Engineer: The target is an ACT domain-containing protein from Actinomycetaceae, possibly just one domain of it: MNALVNLEQSLAQLDPRIVGTYVFETVDSIPSGVQPFAIIHEDEGTTIVVDQEDAAGAELPATVPFARISLGAFTSLNAVGITATIAQTLASRDIPCNVIAGFHHDHLFVPVSRAAEAMRLLAGLSSQAEGWLGR

The starting binder is a nanobody, numbered sequentially along its chain: QVKLEESGGGLVQAGRSLRLSCAASEHISSFLFMGWFRQAPGKERESVAVISLILGLTSYADSVKGRFTISRDNAKKTLYLQMNSLKPEDTAVYYCAALLPSDVDNRSWGQGTQVTVSS

Folding the sequences together gives this model.
Amino acid sequence: MNALVNLEQSLAQLDPRIVGTYVFETVDSIPSGVQPFAIIHEDEGTTIVVDQEDAAGAELPATVPFARISLGAFTSLNAVGITATIAQTLASRDIPCNVIAGFHHDHLFVPVSRAAEAMRLLAGLSSQAEGWLGR
Amino acid sequence: QVKLEESGGGLVQAGRSLRLSCAASEHISSFLFMGWFRQAPGKERESVAVISLILGLTSYADSVKGRFTISRDNAKKTLYLQMNSLKPEDTAVYYCAALLPSDVDNRSWGQGTQVTVSS
């Protein structure tokens, strides 16, 4: 399948959903009783992406909260250009966007204060992507 | 409000070539997509050729693959469609369209340019 056709299909099926509020923390060890969404081992320490309430309960620092926007039944692990297209769309409105590609879904992290705007832009992008290709 | 203006249409014999141009009122390098669409009398508008401008990826309708080539000149803010080996069934009004990242709710359209291919 042509890469641009794959991109169009992926954008049409984004189905973005806000599924919680998260913080990014760096730790020497993962606190007891915390189930991080993601764990990244770095030379400086272990980055964890944690539900905001769980982080507060474990007395982790109160840092900038991000809304997690889960993208439908799609992941960019095998796709070309979806991350770039989303990033360009959000960047055009000065919305920071952090992406974690899961095996089953891509997940976007945007500041909670910008989440409603980000959701509207993703829905618009998804709506407009249909019909560019294959007619 | 980006404005798109097509040119280069006309009457041409089958087997010949035409090159369409679409001049944009803004720099196109940051646009998400641009493309050429066409509408023959009594038919629905159909996609002909599309380019992802940030990625440089292109796609073509099966009916024009190998005959038509989409390209751009960012410095001139212009999208092109090179149409070779034209056939009577290519007769249509050809439209340029663009999708901007700052206005993802609205696809922008040109006014169209007529291409008529005689046998």

Analyst: Every structure and binding outcome here is a computed prediction, not a measurement.

Engineer: What happens to affinity when the binder gets proline in place of Val104 and serine in place of Asn106?

Analyst: Predicted affinity rises, and this mutant becomes the baseline. In CDR3, Pro104 rests on the target's helical Leu121, Gly124 and Leu125, as valine did, while residue 106 still only grazes the target's Gln128. Proline may stiffen the loop while keeping a nonpolar contact, but neither substitution is tested alone.

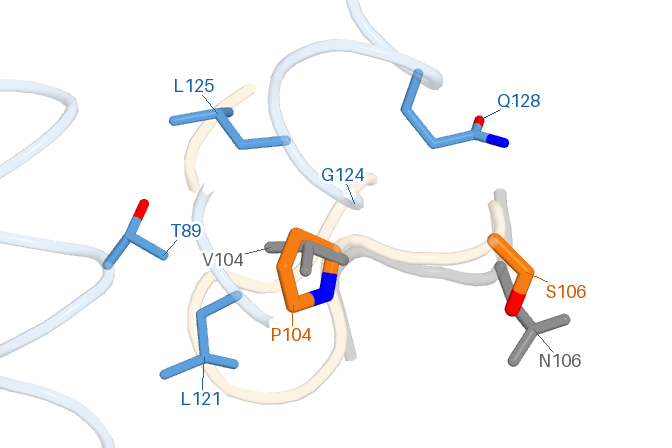
Pro104 and Ser106 near target Leu121, Gly124, Leu125 and Gln128, with old side chains gray, new ones orange and target residues blue. These views use one predicted model apiece and draw its polar contacts as dashes; the description keeps to bonds found in a majority of the models.

Engineer: Does a mutant with isoleucine in place of Phe33 and Val50, valine in place of Leu57 and histidine in place of Ala98 retain less affinity than the baseline?

Analyst: Yes, far less is predicted, and no reliable complex emerges. In the baseline, CDR1's Phe33 lies against the target's Leu4, Leu7, Leu11 and Trp132, with the binder's Val50, Leu57 and Ala98 around that patch. Isoleucine may cover it less well than a broad ring, though any of the substitutions could be responsible.

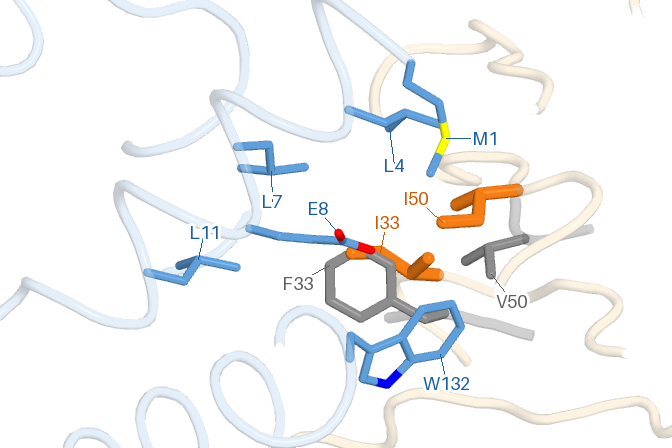
Isoleucines at 33 and 50, with target Leu4, Leu7, Leu11 and Trp132.

Engineer: I'm curious whether phenylalanine in place of Ser52 and methionine in place of Ile54 hold the target more firmly.

Analyst: No, less firmly in the model. In CDR2, Phe52 reaches the target's Leu4 and Leu7, where serine only brushed Leu4, and Met54 keeps the contacts with target Ala84 and Gln88. But binder Ser30 loses its backbone hydrogen bond to Gln88, and binder Leu55 leaves target Gly81. The added ring may displace its neighbors.

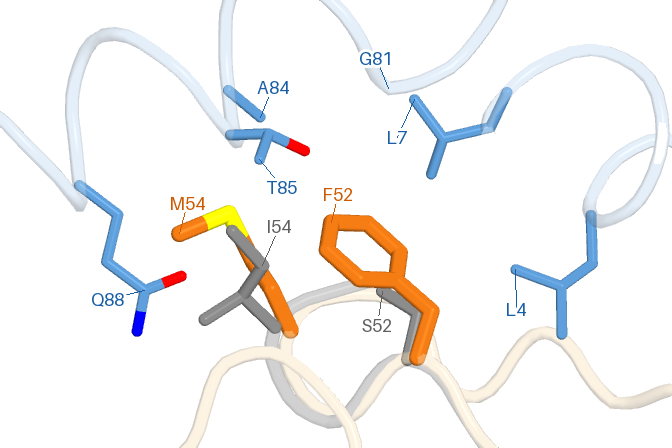
Met54 and Phe52, with target Leu4, Leu7, Ala84 and Gln88.

Engineer: Serine in place of Leu55, tyrosine in place of Leu57, glutamine in place of Thr58 and leucine in place of Pro104: good idea or bad for binding?

Analyst: Bad; predicted binding drops, and the pose shifts. Ser55 trades the target's Gly81 for a hydrogen bond to Glu8, Tyr57 moves from its Ala3 and Leu4 to Leu133, and residue 58 loses the backbone bond to its Asn2. Leu104 still finds target Leu121 and Leu125, but binder Phe33 comes off Leu4 and Leu7, which may outweigh the new contacts.

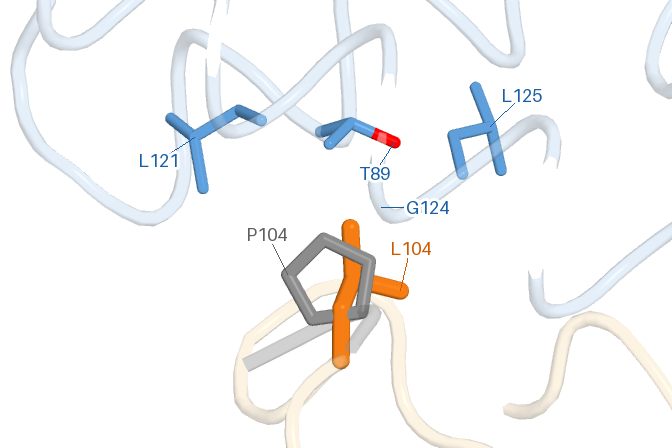
Leucine in place of Pro104, with target Thr89, Leu121, Gly124 and Leu125.

Engineer: What is the effect of valine in place of Leu57, glycine in place of Ser59, arginine in place of Ser102 and serine in place of Pro104?

Analyst: Negative, as predicted. Val57 loses the target's Ala3, Gly59 hardly reaches its Leu4, and binder Ser30 and Thr58 lose their backbone bonds. Arg102 keeps its backbone bonds to target Ser92 and Arg93. Ser104 hydrogen-bonds to the target's backbone at Leu121 and Leu125, and binder Asp103 gains a salt bridge to Arg93. These polar gains apparently cannot offset the thinner packing.

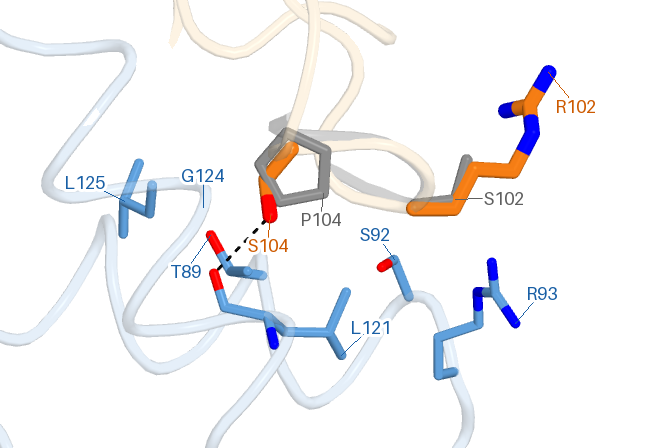
Ser104 and Arg102, with target Ser92, Arg93, Leu121 and Leu125.

Engineer: How does affinity respond to alanine in place of Val50 and isoleucine in place of Leu55?

Analyst: It is expected to fall. Ile55 still meets the target's Gly81, but the shorter Ala50 gives up target Leu4, keeping Trp132 and adding Leu133. Binder Thr58 also loses its bond to target Asn2. A looser hold on the target's N-terminal end is a plausible cause.

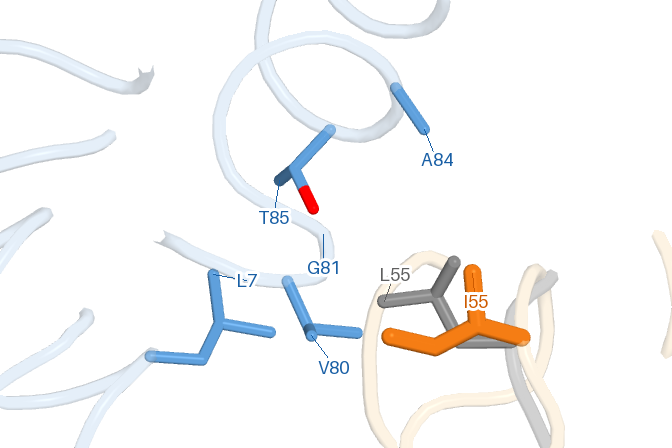
Isoleucine in place of Leu55, with target Leu7, Val80, Gly81 and Ala84.

Engineer: Is less affinity retained with alanine in place of Leu55 and leucine in place of Thr58?

Analyst: No, about the same is predicted, so the baseline stays. Ala55 only skims the target's Gly81 and Leu7, but binder Leu57 gains target Leu7 and Val80, perhaps compensating. Leu58 keeps the bond to target Asn2, which uses the backbone and so needs no threonine. Binder Ser30 loses its bond to target Gln88 without evident net cost.

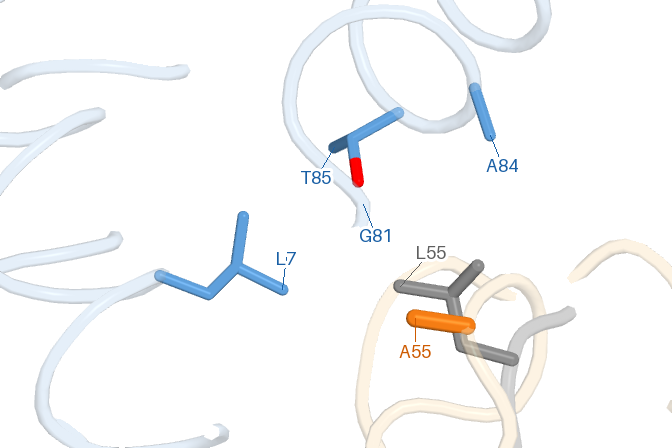
Alanine in place of Leu55, with target Leu7, Gly81, Ala84 and Thr85.

Engineer: Would leucine in place of Ile54 and arginine in place of Pro104 give a firmer grip?

Analyst: No, the computed grip is far weaker. Leu54 keeps the target's Ala84 and Gln88, but Arg104 abandons its Leu121, Gly124 and Leu125 for a backbone bond to Gln128. Binder Ser102 and Arg107 lose hydrogen bonds, although Asp103 pairs with target Arg93. A long, charged side chain probably suits that nonpolar patch poorly and unsettles CDR3.

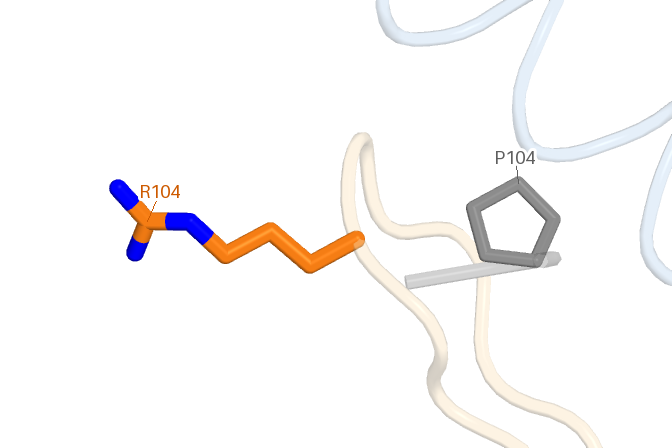
Arginine in place of Pro104, with the old binder laid onto the new pose and no target residue close enough to draw.

Engineer: Good or bad for binding: phenylalanine in place of Gly35, proline in place of Leu55, glutamine in place of Thr58 and asparagine in place of Pro104?

Analyst: Very bad in the prediction, which settles on no dependable pose. In the baseline, Gly35 grazes the target's Trp132, Leu55 meets its Gly81, Thr58 bonds to its Asn2 and Pro104 covers its Leu121 and Leu125. Proline could distort CDR2, and asparagine is polar for that patch, but the causes cannot be separated.

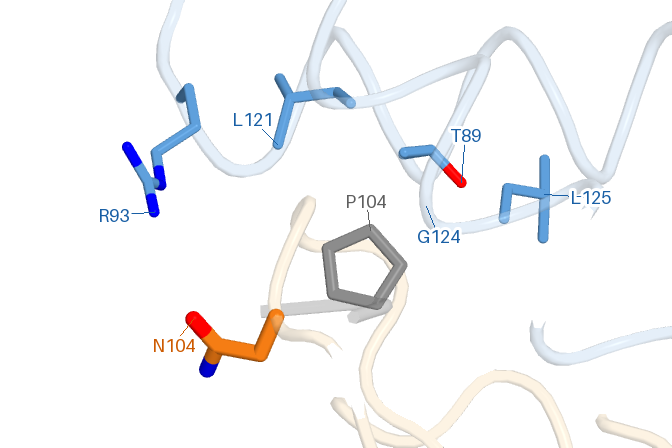
Asparagine in place of Pro104, laid onto the earlier design's pose, with target Leu121, Gly124 and Leu125.

Engineer: What do phenylalanine in place of Gly35, methionine in place of Ile54, serine in place of Leu100 and tryptophan in place of Ser102 do to binding?

Analyst: Help, by prediction, and all four carry into the new baseline. Phe35 lies against the target's Trp132, which glycine hardly reached. Binder Ser47 joins it as Phe37, Val50 and Leu99 let go, and binder Phe33 adds target Thr85. Met54 and Trp102 keep their predecessors' contacts, and residue 100 still has no lasting one. The aromatic pairing is an appealing explanation, but it is not isolated, and Phe35 also appears in the previous mutant.

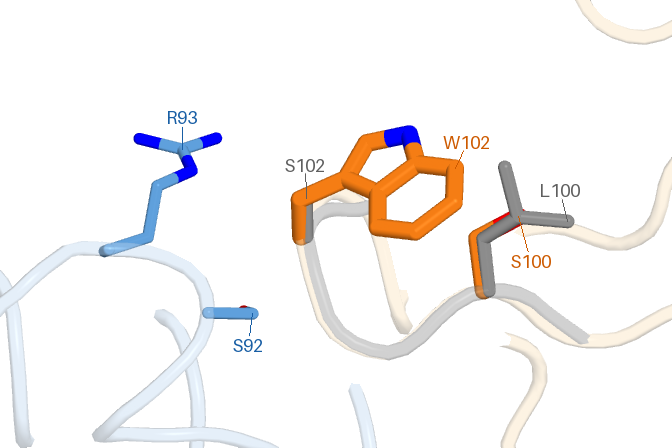
Trp102 and Ser100, with target Ser92 and Arg93.

Engineer: What happens to affinity with leucine in place of Phe35 and phenylalanine in place of Leu57?

Analyst: Predicted affinity falls sharply, leaving no trustworthy pose. Leucine lacks the flat ring that met the target's Trp132, and phenylalanine may be too bulky where Leu57 fitted against its Ala3 and Leu4. Staying hydrophobic is apparently not enough.

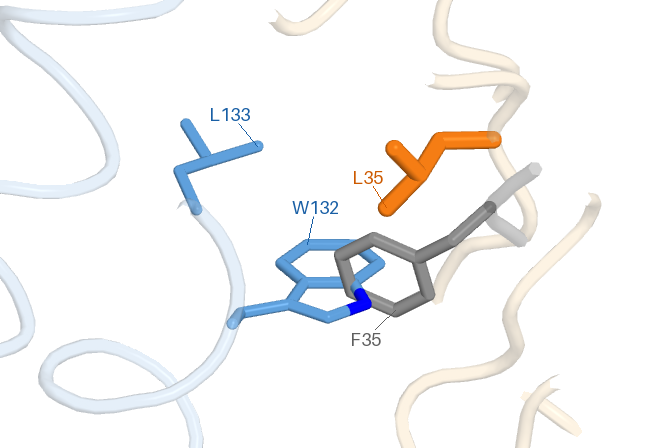
Leucine in place of Phe35, with target Trp132 and Leu133.

Engineer: Does the binder keep less affinity with glutamate in place of Pro104 and leucine in place of Arg107?

Analyst: Yes, much less is expected, and its placement is uncertain. Glutamate would bring a charge to the target's Leu121 and Leu125. Leucine's side chain cannot replace the hydrogen bonds Arg107 makes to target Gln128 and the backbone of Gln128 and Glu130. Either could be costly.

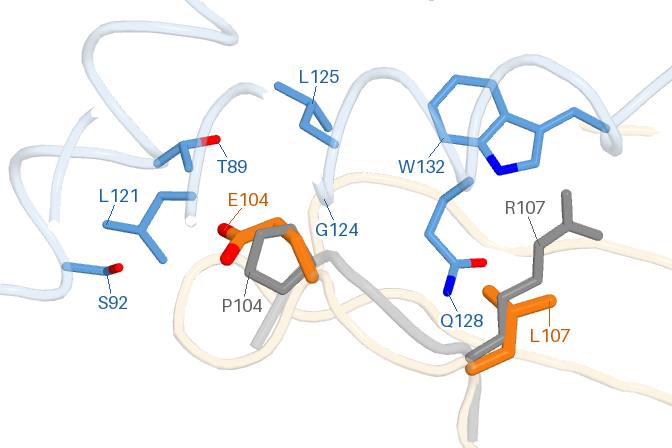
Glu104 and Leu107, with target Leu121, Leu125, Gln128 and Trp132.

Engineer: Is the target held more firmly with tyrosine in place of Phe33, alanine in place of Trp102, valine in place of Pro104 and proline in place of Arg107?

Analyst: No, far less firmly in the model, with no convincing complex. Tyrosine would add a hydroxyl among the target's leucines, and proline removes arginine's hydrogen-bond donors. Those seem likelier causes than the others, since residue 102 bonds through its backbone and Val104 fitted the starting design.

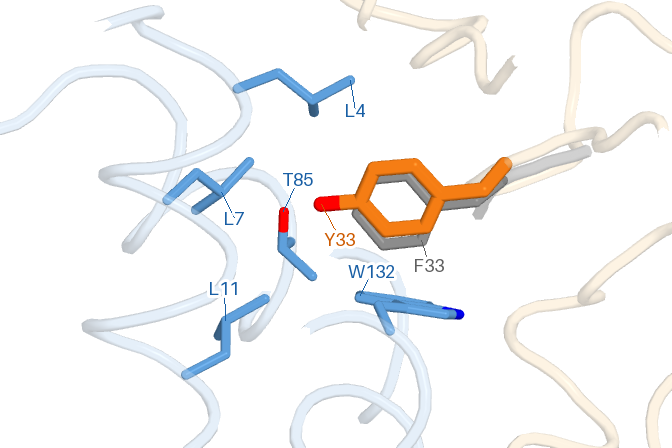
Tyrosine in place of Phe33, with target Leu4, Leu7, Leu11, Thr85 and Trp132.

Engineer: Threonine in place of Leu32 and glutamine in place of Ser106: good idea or bad?

Analyst: Bad; computed binding drops steeply, and no pose is reliable. Leu32 sat against the target's Gln88, while Ser106 only brushed its Gln128. Such modest contacts do not explain so large a loss.

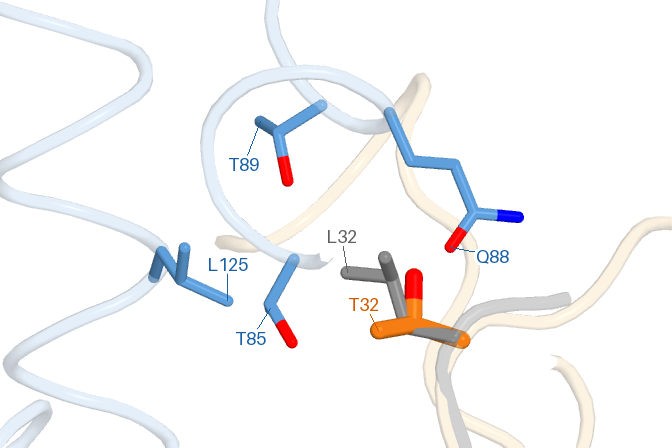
Threonine in place of Leu32, with target Thr85, Gln88, Thr89 and Leu125.

Engineer: Briefly, what is the effect of leucine in place of Phe33 and proline in place of Arg107?

Analyst: Strongly negative, in prediction. Leu33 just grazes the target's Leu4, losing Leu7, Leu11, Thr85 and Trp132. Pro107 touches target Gln128 without arginine's hydrogen bonds, and binder Ser47 and Asp105 lose packing too. Two anchors seem to give way together.

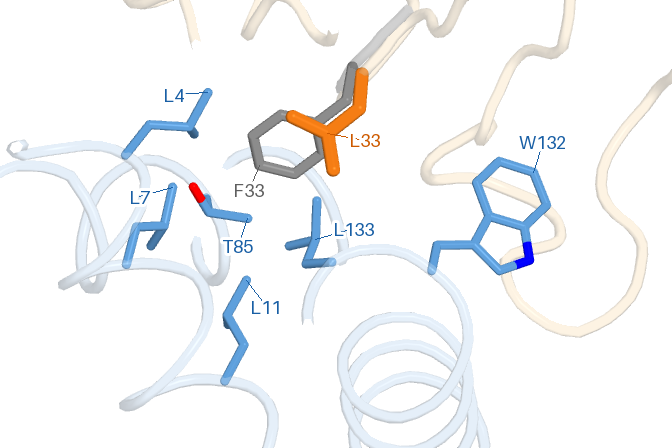
Leucine in place of Phe33, with target Leu4, Leu7, Leu11, Thr85 and Trp132.

Engineer: Which design is best overall?

Analyst: The baseline with Phe35, Met54, Ser100, Trp102, Pro104 and Ser106. It has a confidently modelled interface and is predicted to bind far better than the start: QVKLEESGGGLVQAGRSLRLSCAASEHISSFLFMFWFRQAPGKERESVAVISLMLGLTSYADSVKGRFTISRDNAKKTLYLQMNSLKPEDTAVYYCAALSPWDPDSRSWGQGTQVTVSS

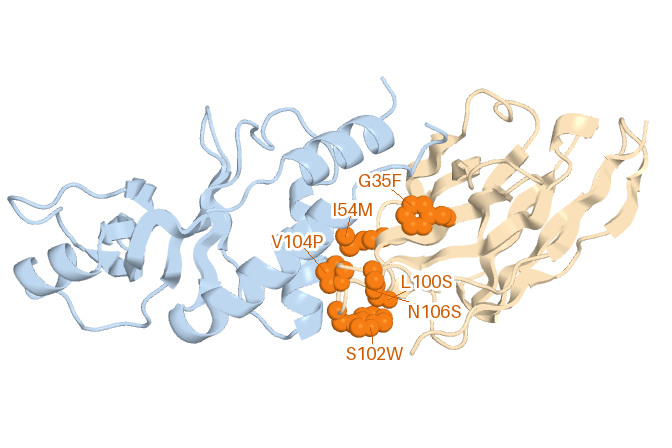
The whole final complex, target pale blue and binder pale orange, with side chains that differ from the start as orange spheres.

Engineer: So what does this target want from a binder?

Analyst: The predictions favor a hydrophobic center, though each position's role is inferred from combined substitutions. The binder's Phe33 spans the target's Leu4, Leu7, Leu11 and Trp132, Phe35 meets Trp132, and the aliphatic Val50 and Leu57 cover Leu4. Leu32 and Met54 lie on target Gln88. In CDR3, compact, nonpolar Pro104 suits target Leu121, Gly124 and Leu125, while Arg107 supplies hydrogen bonds to Gln128 and Glu130. Binder positions 58 and 102 bond through their backbones, so their side chains look more negotiable.

The predictions argue against replacing either phenylalanine or Arg107, placing a charge at 104, shrinking 50 or 57, adding rings at 52 or 57, and trading nonpolar packing for extra polar contacts.